# An antibody interface with photosystem II extrinsic protein V

Photosystem II extrinsic protein V, here from the red alga Cyanidium caldarium, is a cytochrome attached to the water-splitting machinery of photosynthesis. The site spans two helical segments, one largely basic and one acidic, along with nearby strands and loops.

Target sequence: IEVAKDTNGGILNIAPEQLKRGKRLFNSHCSSCHVGGITKTNPNIGLDLESLSLATPPRNNLDALVDYMKNPTTYDGSESIAQIHPSIASSDIFPKMRDLSEDDLYAIAAHILTQPQIQAEKWGGGKIYYTKRSM

Starting antibody Fv: VH: EVQLVQSGAEVKKPGSSVKVSCKASGGTSDNYYVSWVRQAPGQGLEWMGAITSKYGATNYAQKFQGRVTITADESTSTAYMELSSLRSEDTAVYYCARLDSDEDLNLYWGQGTLVTVSS VL: NFMLTQPHSVSESPGKTVTISCTRSSGSIKSSYVQWYQQRPGSAPTTVIYESNKRPSGVPDRFSGSIDSSSNSASLTISGLKTEDEADYYCQSVDARKSSTIFGGGTKLTVL

This is the structural model for those sequences.
Amino acid sequence: IEVAKDTNGGILNIAPEQLKRGKRLFNSHCSSCHVGGITKTNPNIGLDLESLSLATPPRNNLDALVDYMKNPTTYDGSESIAQIHPSIASSDIFPKMRDLSEDDLYAIAAHILTQPQIQAEKWGGGKIYYTKRSM
Amino acid sequence: EVQLVQSGAEVKKPGSSVKVSCKASGGTSDNYYVSWVRQAPGQGLEWMGAITSKYGATNYAQKFQGRVTITADESTSTAYMELSSLRSEDTAVYYCARLDSDEDLNLYWGQGTLVTVSS
Amino acid sequence: NFMLTQPHSVSESPGKTVTISCTRSSGSIKSSYVQWYQQRPGSAPTTVIYESNKRPSGVPDRFSGSIDSSSNSASLTISGLKTEDEADYYCQSVDARKSSTIFGGGTKLTVL
Repeated sequence: IEVAKDTNGGILNIAPEQLKRGKRLFNSHCSSCHVGGITKTNPNIGLDLESLSLATPPRNNLDALVDYMKNPTTYDGSESIAQIHPSIASSDIFPKMRDLSEDDLYAIAAHILTQPQIQAEKWGGGKIYYTKRSM
Repeated sequence: EVQLVQSGAEVKKPGSSVKVSCKASGGTSDNYYVSWVRQAPGQGLEWMGAITSKYGATNYAQKFQGRVTITADESTSTAYMELSSLRSEDTAVYYCARLDSDEDLNLYWGQGTLVTVSS
Repeated sequence: NFMLTQPHSVSESPGKTVTISCTRSSGSIKSSYVQWYQQRPGSAPTTVIYESNKRPSGVPDRFSGSIDSSSNSASLTISGLKTEDEADYYCQSVDARKSSTIFGGGTKLTVL
């Protein structure tokens, strides 16, 4: 399954090992709030591709999601929300984040970005998803 | 249990292309992942790239980007690897290796295809 | 990409135990699944360990895999060595940032 790596046109086909690890890590670290790609604390902004693409900066690529998990921001990108959202920067408050390596963050991001192709409308609470693919 | 049968050995001239096939039997998944791995004489294993069958999605090792094309035909359960602009250092045994499931990372290997590049 | 470093060769007597190491150069080995492949002379590789410590059906339980976070390495251990175990052994993992497959350089096991 192809996902965007960055905003420069980079694309990656995610290996099965990474998908398997990402699913496990998402379920253990993210699903208490994000099961099914929703956001329980703000149902208007899920993990569907549309919601990710409309963030500032856009979060519909691997590098941007990894950055968010290191240093989360408001949807408009104007302020840090590390005090209220689990992240590497706030691992003193959110101790589960202490055991995640950068490779783990990439695996979680790969899980999030591949789910629209796997689960379609079920990911993000019934929104329609768009994917990039190579020929 | 999956079995992979590759196309036969080939002798090629420099500058030409080769296309190796890899046919699976016994696989049950409509979504499988095929890697292509080569081994030059006396050398180790070198990953070239892979395809995910259901979506036709590919990625290639940087060394082979622009020279390798990996495709799959789901109707015949066959994956293909084409390497262009062949050089003598491309002389190797080319293997396909398949995962039939995302749940089980146990890789099944083809028998290998010897490609010899000489003038 | 990171590198996976294996010893070039190892040897041991029949009936003994050998351990082949696979050291990851950057990032954490704990954050990856590690596969091990056996390749006998003239043959295709076959999987002997997958997901770091699982054996495919038909692989003897004298083959085992492990991870050591302190040395940032994976290990393949073969106990009760047999002459048929003489082969090249490769470790393999995935670089999560590039979703690319990385092989170790290979280890030639000689059973003397």

All structures and binding effects here come from modeling and have not been tested experimentally. Each variant is compared with the parent, the best design so far. Binder residues are marked VH or VL, and unmarked residues belong to the target. Numbering is sequential along each chain.

## The VH loops over the helix

What does VH p.Asp102Phe do in CDR-H3?

Result: Predicted affinity is higher, and this variant becomes the parent. The aspartate only grazes target Pro16, Leu19 and Lys20, whereas phenylalanine rests against Pro16 and Leu19. These nonpolar side chains probably suit a hydrophobic ring better than a carboxylate, which is costly to remove from water.

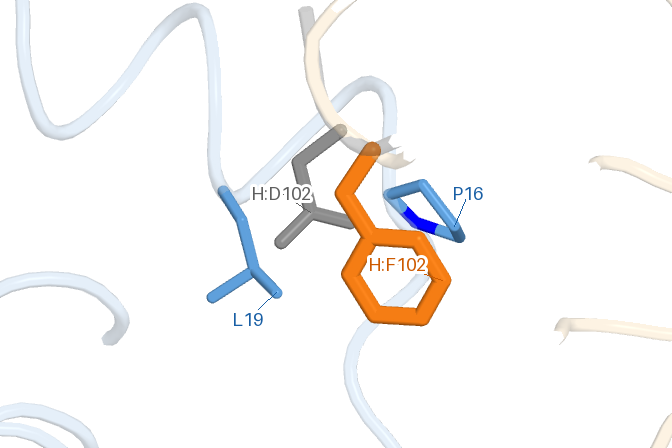
VH p.Asp102Phe, with the old side chain gray, the new one orange, and target Pro16 and Leu19 blue. Dashes in these pictures mark polar contacts in a single prediction; the text counts only contacts that most of the models share.

How does VH p.Tyr33Met/p.Phe102Leu, in CDR-H1 and CDR-H3, compare?

Result: Computed binding is about the same, so the parent stays. Both new side chains still meet target Pro16, although the leucine does not reach Leu19. Hydrogen bonds to Asn13 disappear, and VH Glu103 gains a salt bridge to Lys23. Covering the proline may depend more on nonpolar surface than on aromatic rings.

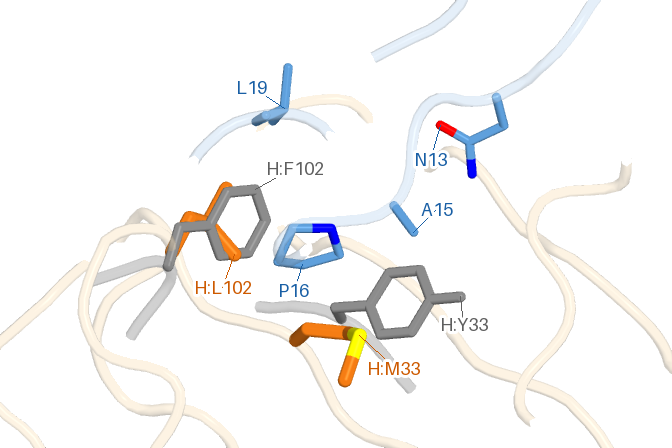
VH p.Tyr33Met/p.Phe102Leu beside target Asn13, Ala15, Pro16 and Leu19.

## CDR-L2 and target Lys20

What happens when VL p.Glu51Gln replaces an acid with its amide?

Result: Predicted affinity is far lower, and the mutation is dropped. Glutamine still lies against target Lys20 but cannot form the glutamate's salt bridge. Since the two side chains are nearly the same shape, the missing charge is the likely cause, though contacts also shift around CDR-H2.

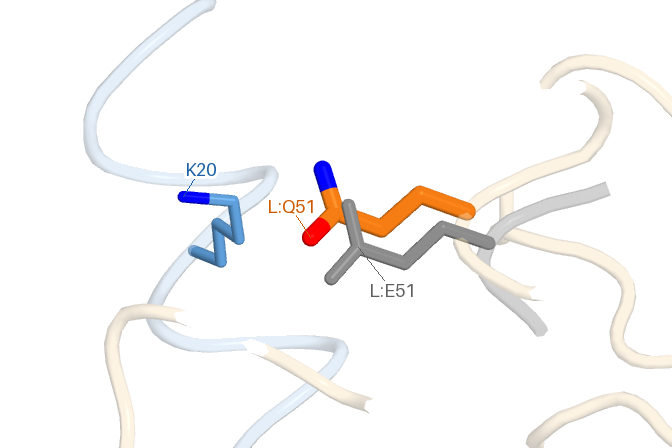
VL p.Glu51Gln next to target Lys20.

What about reversing a nearby charge with VL p.Lys54Asp?

Result: Little change in affinity is expected, and the parent is kept. The original lysine sits near target Lys20, a potentially repulsive pairing. Aspartate removes that pairing but finds no stable partner, suggesting that this position contributes little with either charge.

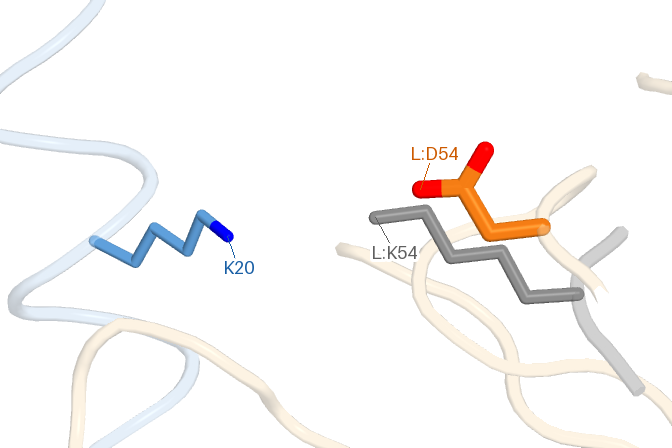
VL p.Lys54Asp shown with target Lys20.

## CDR-L1 and the surrounding loops

How does the interface take two larger side chains, VL p.Ser31Tyr/p.Ala96Val?

Result: Computed binding goes up, and both mutations carry forward. In CDR-L1, tyrosine keeps the serine's backbone hydrogen bond to target Arg21, spreads across Arg24, Leu25, Asp99 and Asp104, and hydrogen-bonds to Asp99. In CDR-L3, valine retains the alanine's contacts and adds packing against Gln18. This variant alone cannot show which mutation is responsible.

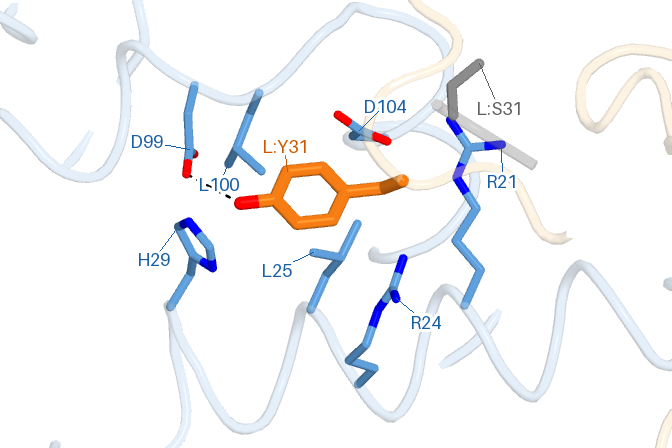
VL p.Ser31Tyr among target residues including Arg21, Arg24, Leu25, Asp99 and Asp104.

What follows from VH p.Thr52Phe/p.Leu99Ile?

Result: Predicted affinity holds level, and neither mutation is kept. In CDR-H2, the threonine hardly reaches the target, while phenylalanine lies along Asn13 through Pro16. In CDR-H3, isoleucine meets Pro16 as leucine does. However, VH Tyr55 and VH Ala57 lose packing at the target's N-terminal region, which may cancel any benefit from the ring.

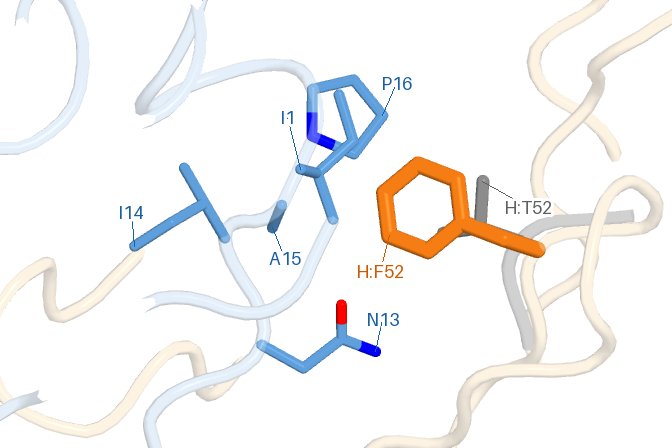
VH p.Thr52Phe with target Ile1, Asn13, Ile14, Ala15 and Pro16.

What if VH p.Phe102Tyr/VL p.Tyr33Asp changes both chains at once?

Result: The pair is expected to reduce affinity sharply and is set aside. VH Tyr102 preserves the packing with target Pro16 and Leu19. VL Asp33 gains a salt bridge to Arg24 but gives up the tyrosine's packing across Glu17, Lys20 and Arg21, plus a backbone hydrogen bond to Glu17. Losing that broad contact is the likelier explanation, although the added hydroxyl in VH cannot be excluded.

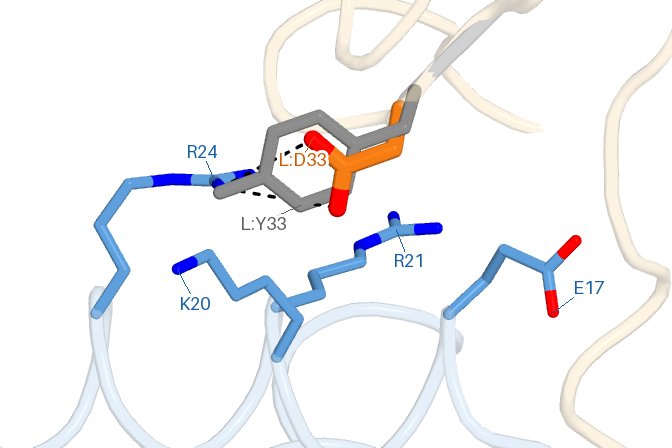
VL p.Tyr33Asp facing target Glu17, Lys20, Arg21 and Arg24.

How does aspartate fare two positions away, in VL p.Tyr31Asp?

Result: Computed binding scarcely moves, leaving the parent in place. The ring's packing gives way to a salt bridge with target Arg24, while the new acid also sits near the like-charged Asp104. Either these effects balance, or the tyrosine contributes less than its footprint suggests.

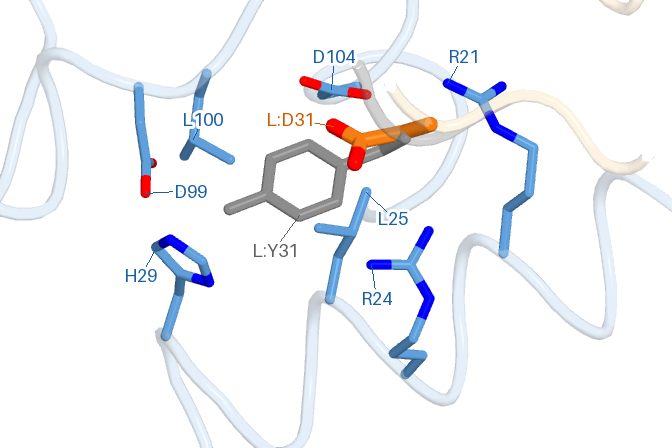
VL p.Tyr31Asp among target residues including Arg21, Arg24, Asp99 and Asp104.

What is the effect of the neighboring mutation VL p.Lys30His?

Result: Predicted affinity is essentially unchanged, and the lysine stays. Its salt bridge to target Asp99 is replaced by only a glancing contact from histidine. Salt bridges exposed to water often add little net stability, which may be the case here.

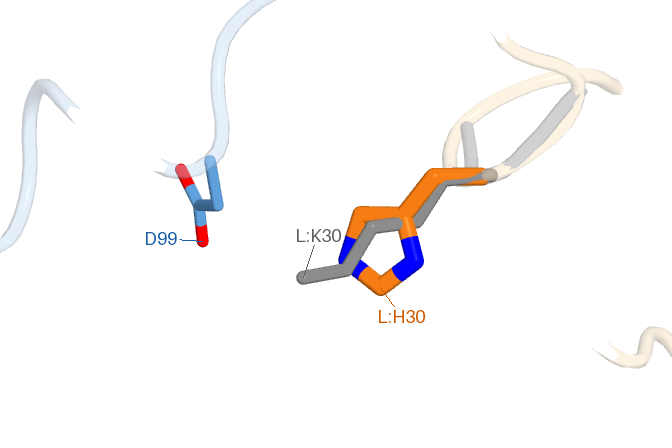
VL p.Lys30His beside target Asp99.

## The VL loops at the acidic patch

What does VL p.Arg97Tyr do in CDR-L3?

Result: Computed binding goes down, so the arginine is retained. Both side chains lie against target Glu102, Asp103 and Tyr106, but tyrosine trades the salt bridge with Glu102 for a hydrogen bond to Asp103. A neutral ring plausibly complements this acidic surface less well. Contacts around Glu17 also rearrange and may contribute.

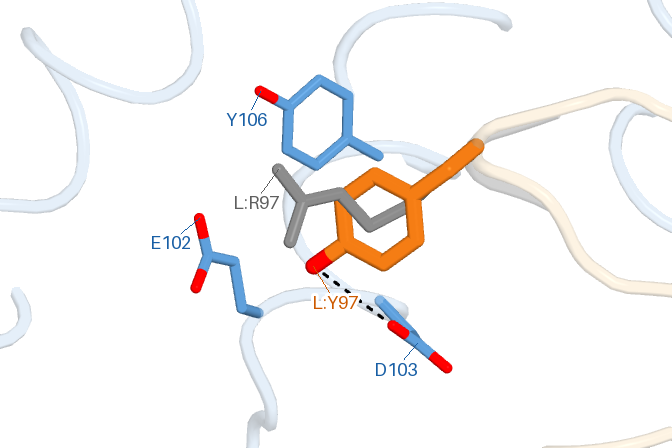
VL p.Arg97Tyr against target Glu102, Asp103 and Tyr106.

And what of VH p.Tyr33Phe/VL p.Arg97Lys?

Result: Affinity is expected to stay about the same, and the parent stands. VH Phe33 still covers target Pro16 without the hydroxyl. VL Lys97 packs less widely than arginine but keeps the Glu102 salt bridge and the Tyr106 contact, consistent with positive charge being the useful feature here.

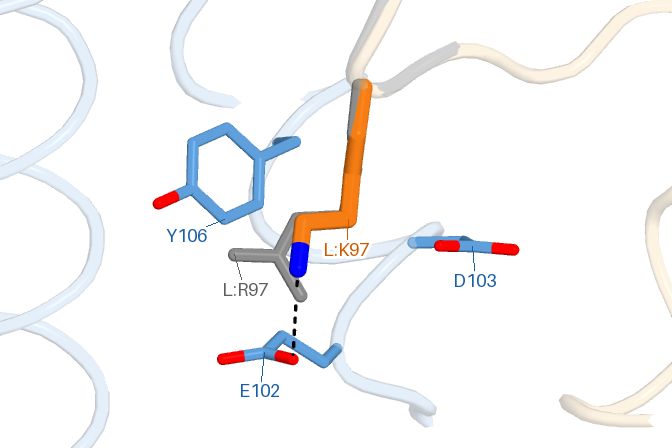
VL p.Arg97Lys with target Glu102, Asp103 and Tyr106.

What happens when VL p.Tyr31Ser returns serine to CDR-L1?

Result: Predicted affinity is slightly higher, making this the new parent. Serine gives up the ring's broad packing, keeps the backbone hydrogen bond to target Arg21 and adds a hydrogen bond to Asp103. A small polar group may sit more easily among these charged residues. With the tyrosine gone, the earlier gain from VL p.Ser31Tyr/p.Ala96Val appears to belong to the valine.

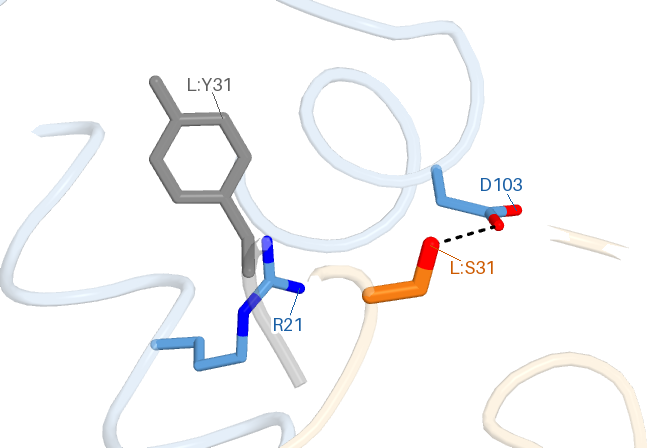
VL p.Tyr31Ser near target Arg21 and Asp103, with the old binder overlaid on the new pose.

How does CDR-L3 respond to VL p.Arg97Ser/p.Ser100Lys?

Result: Computed binding goes down steeply, and both mutations are discarded. The parent's arginine forms salt bridges to target Glu102 and Asp103 and leans on Tyr106, while serine merely brushes Lys5 and Leu12. Neither residue at VL position 100 makes a lasting contact. The loop's net charge is preserved, so the placement of that charge probably matters, although the two mutations are not tested separately.

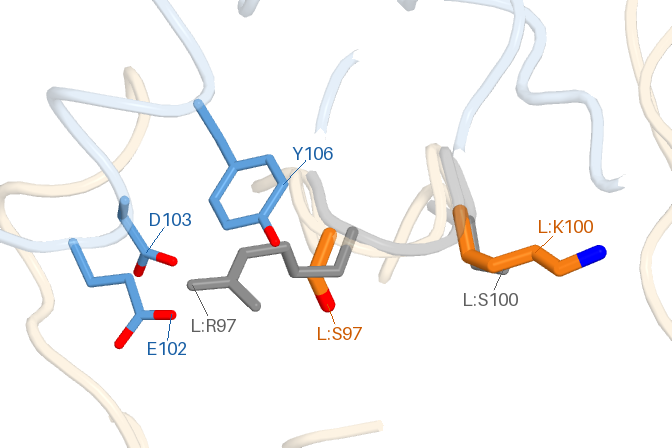
VL p.Arg97Ser/p.Ser100Lys shown with target Glu102, Asp103 and Tyr106.

## CDR-H3, CDR-H2 and their VL partners

What comes of VH p.Leu105Tyr in CDR-H3?

Result: Predicted affinity is much lower, and the leucine stays. In the parent it nestles against target Pro16, Glu17 and Lys20. The variant cannot be placed reliably on the target, so there are no new contacts to interpret. The larger, more rigid tyrosine may simply not fit.

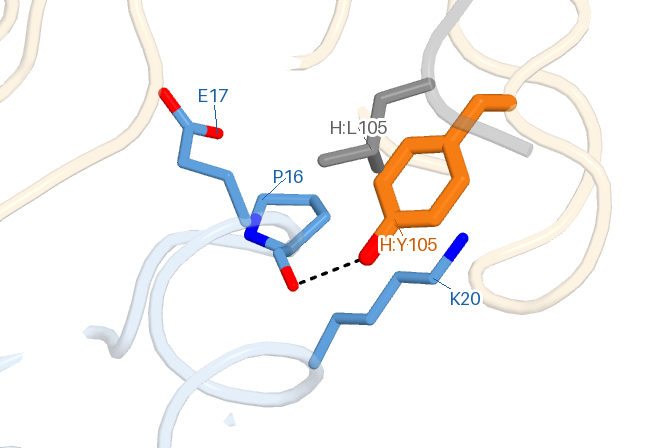
The site of VH p.Leu105Tyr, with target Pro16, Glu17 and Lys20.

How does VH p.Ala57Ser/VL p.Val96Phe compare with the parent?

Result: This pair is expected to enhance affinity and is carried forward. In CDR-H2, alanine touches only target Glu2, while serine adds hydrogen bonds to Asn13 and the Ile1 backbone. In CDR-L3, valine meets only Gln18, while phenylalanine also reaches Glu17, Arg21, Asp103 and Ala107, spanning both helical segments. The added hydrogen bonding, the fuller packing or both could explain the gain.

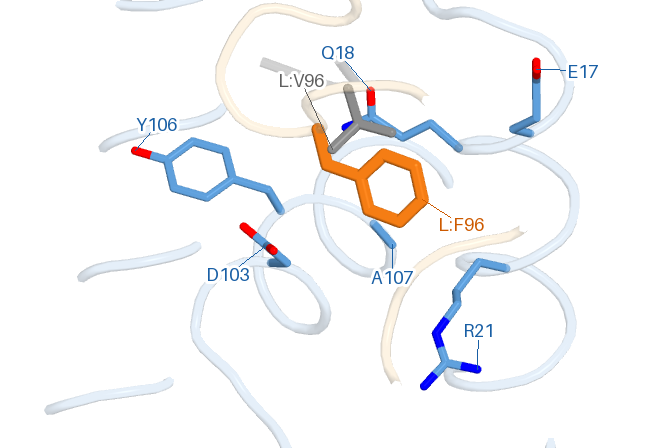
VL p.Val96Phe among target Glu17, Gln18, Arg21, Asp103, Tyr106 and Ala107.

What does VH p.Ala50Ser/VL p.Ser31Tyr do in this background?

Result: Computed binding goes down, and the parent is retained. VH position 50 only skims target Asn13 with either residue. VL Tyr31 exchanges the serine's hydrogen bonds to Ser101 and Asp104 for contacts with Arg21, Asp99 and Asp104, and salt bridges to Lys23 and Glu102 disappear elsewhere. This fits the earlier slight preference for serine over tyrosine, though the VH mutation may share the cost.

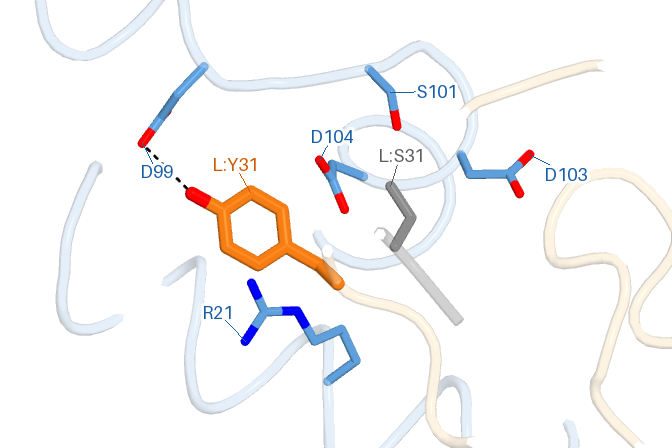
VL p.Ser31Tyr with target Arg21, Asp99, Ser101, Asp103 and Asp104.

What if VH p.Glu103Gln neutralizes an acid in CDR-H3?

Result: Predicted affinity is about level, and the mutation is not adopted. Glutamine loses the salt bridge to target Lys23 but keeps the backbone hydrogen bond to Lys20. That bridge comes and goes across other variants, so it probably contributes little. The bridge from VL Arg97 to Glu102 also lapses, suggesting that a positive charge near the acidic patch matters more than one particular pairing.

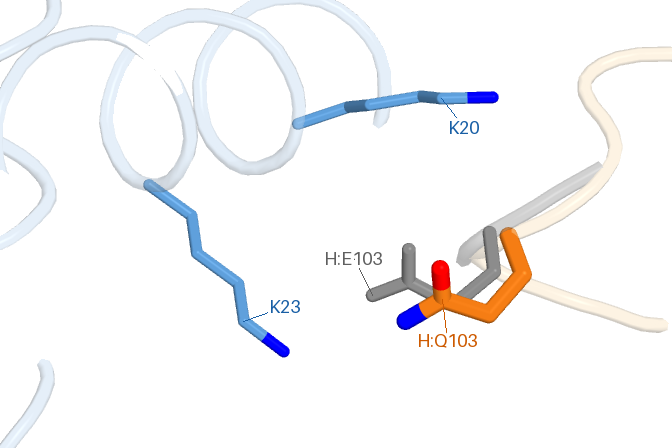
VH p.Glu103Gln beside target Lys20 and Lys23.

## The whole interface

The best design overall carries VH p.Ala57Ser/p.Asp102Phe and VL p.Ala96Phe relative to the start. Its predicted affinity is far higher than the starting antibody's, and its interface is modeled with confidence.

Its sequence: VH: EVQLVQSGAEVKKPGSSVKVSCKASGGTSDNYYVSWVRQAPGQGLEWMGAITSKYGSTNYAQKFQGRVTITADESTSTAYMELSSLRSEDTAVYYCARLDSFEDLNLYWGQGTLVTVSS VL: NFMLTQPHSVSESPGKTVTISCTRSSGSIKSSYVQWYQQRPGSAPTTVIYESNKRPSGVPDRFSGSIDSSSNSASLTISGLKTEDEADYYCQSVDFRKSSTIFGGGTKLTVL

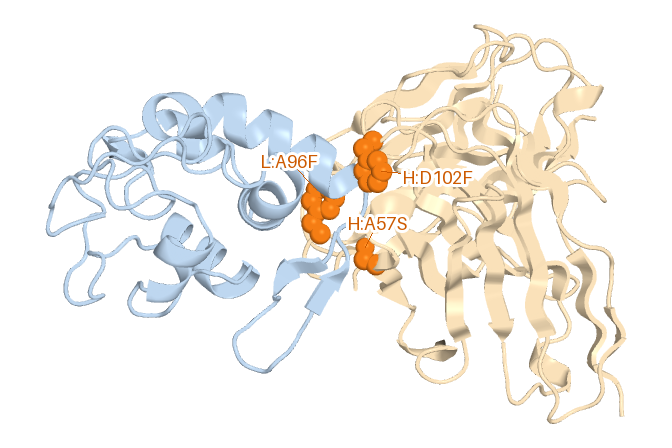
The whole complex, with the target pale blue, the binder pale orange, and side chains that differ from the start as orange spheres.

On the VH side, the predictions favor nonpolar cover for target Pro16 and Leu19. Phenylalanine at VH 102 supplies it, with leucine comparable in a paired variant, and VH 33 and VH 99 tolerate related hydrophobic residues. VH 105 strongly favors leucine over tyrosine. Small polar residues, VH Thr52 and VH Ser57, hydrogen-bond to target Asn13.

On the VL side, the models favor an acid at VL 51 facing target Lys20 and a base, arginine or lysine, at VL 97 facing Glu102 and Asp103. They also favor tyrosine at VL 33 along the helix, a small polar serine at VL 31, and a hydrophobic side chain larger than alanine at VL 96, where phenylalanine is tested only together with VH Ser57.

The changes to avoid, by these predictions, are neutralizing VL 51 or VL 97, putting a bulky ring at VH 105 and, probably, stripping the ring from VL 33. Charge changes at VL 30, VL 54 and VH 103 make little computed difference, and the larger footprint of tyrosine at VL 31 brings no predicted benefit.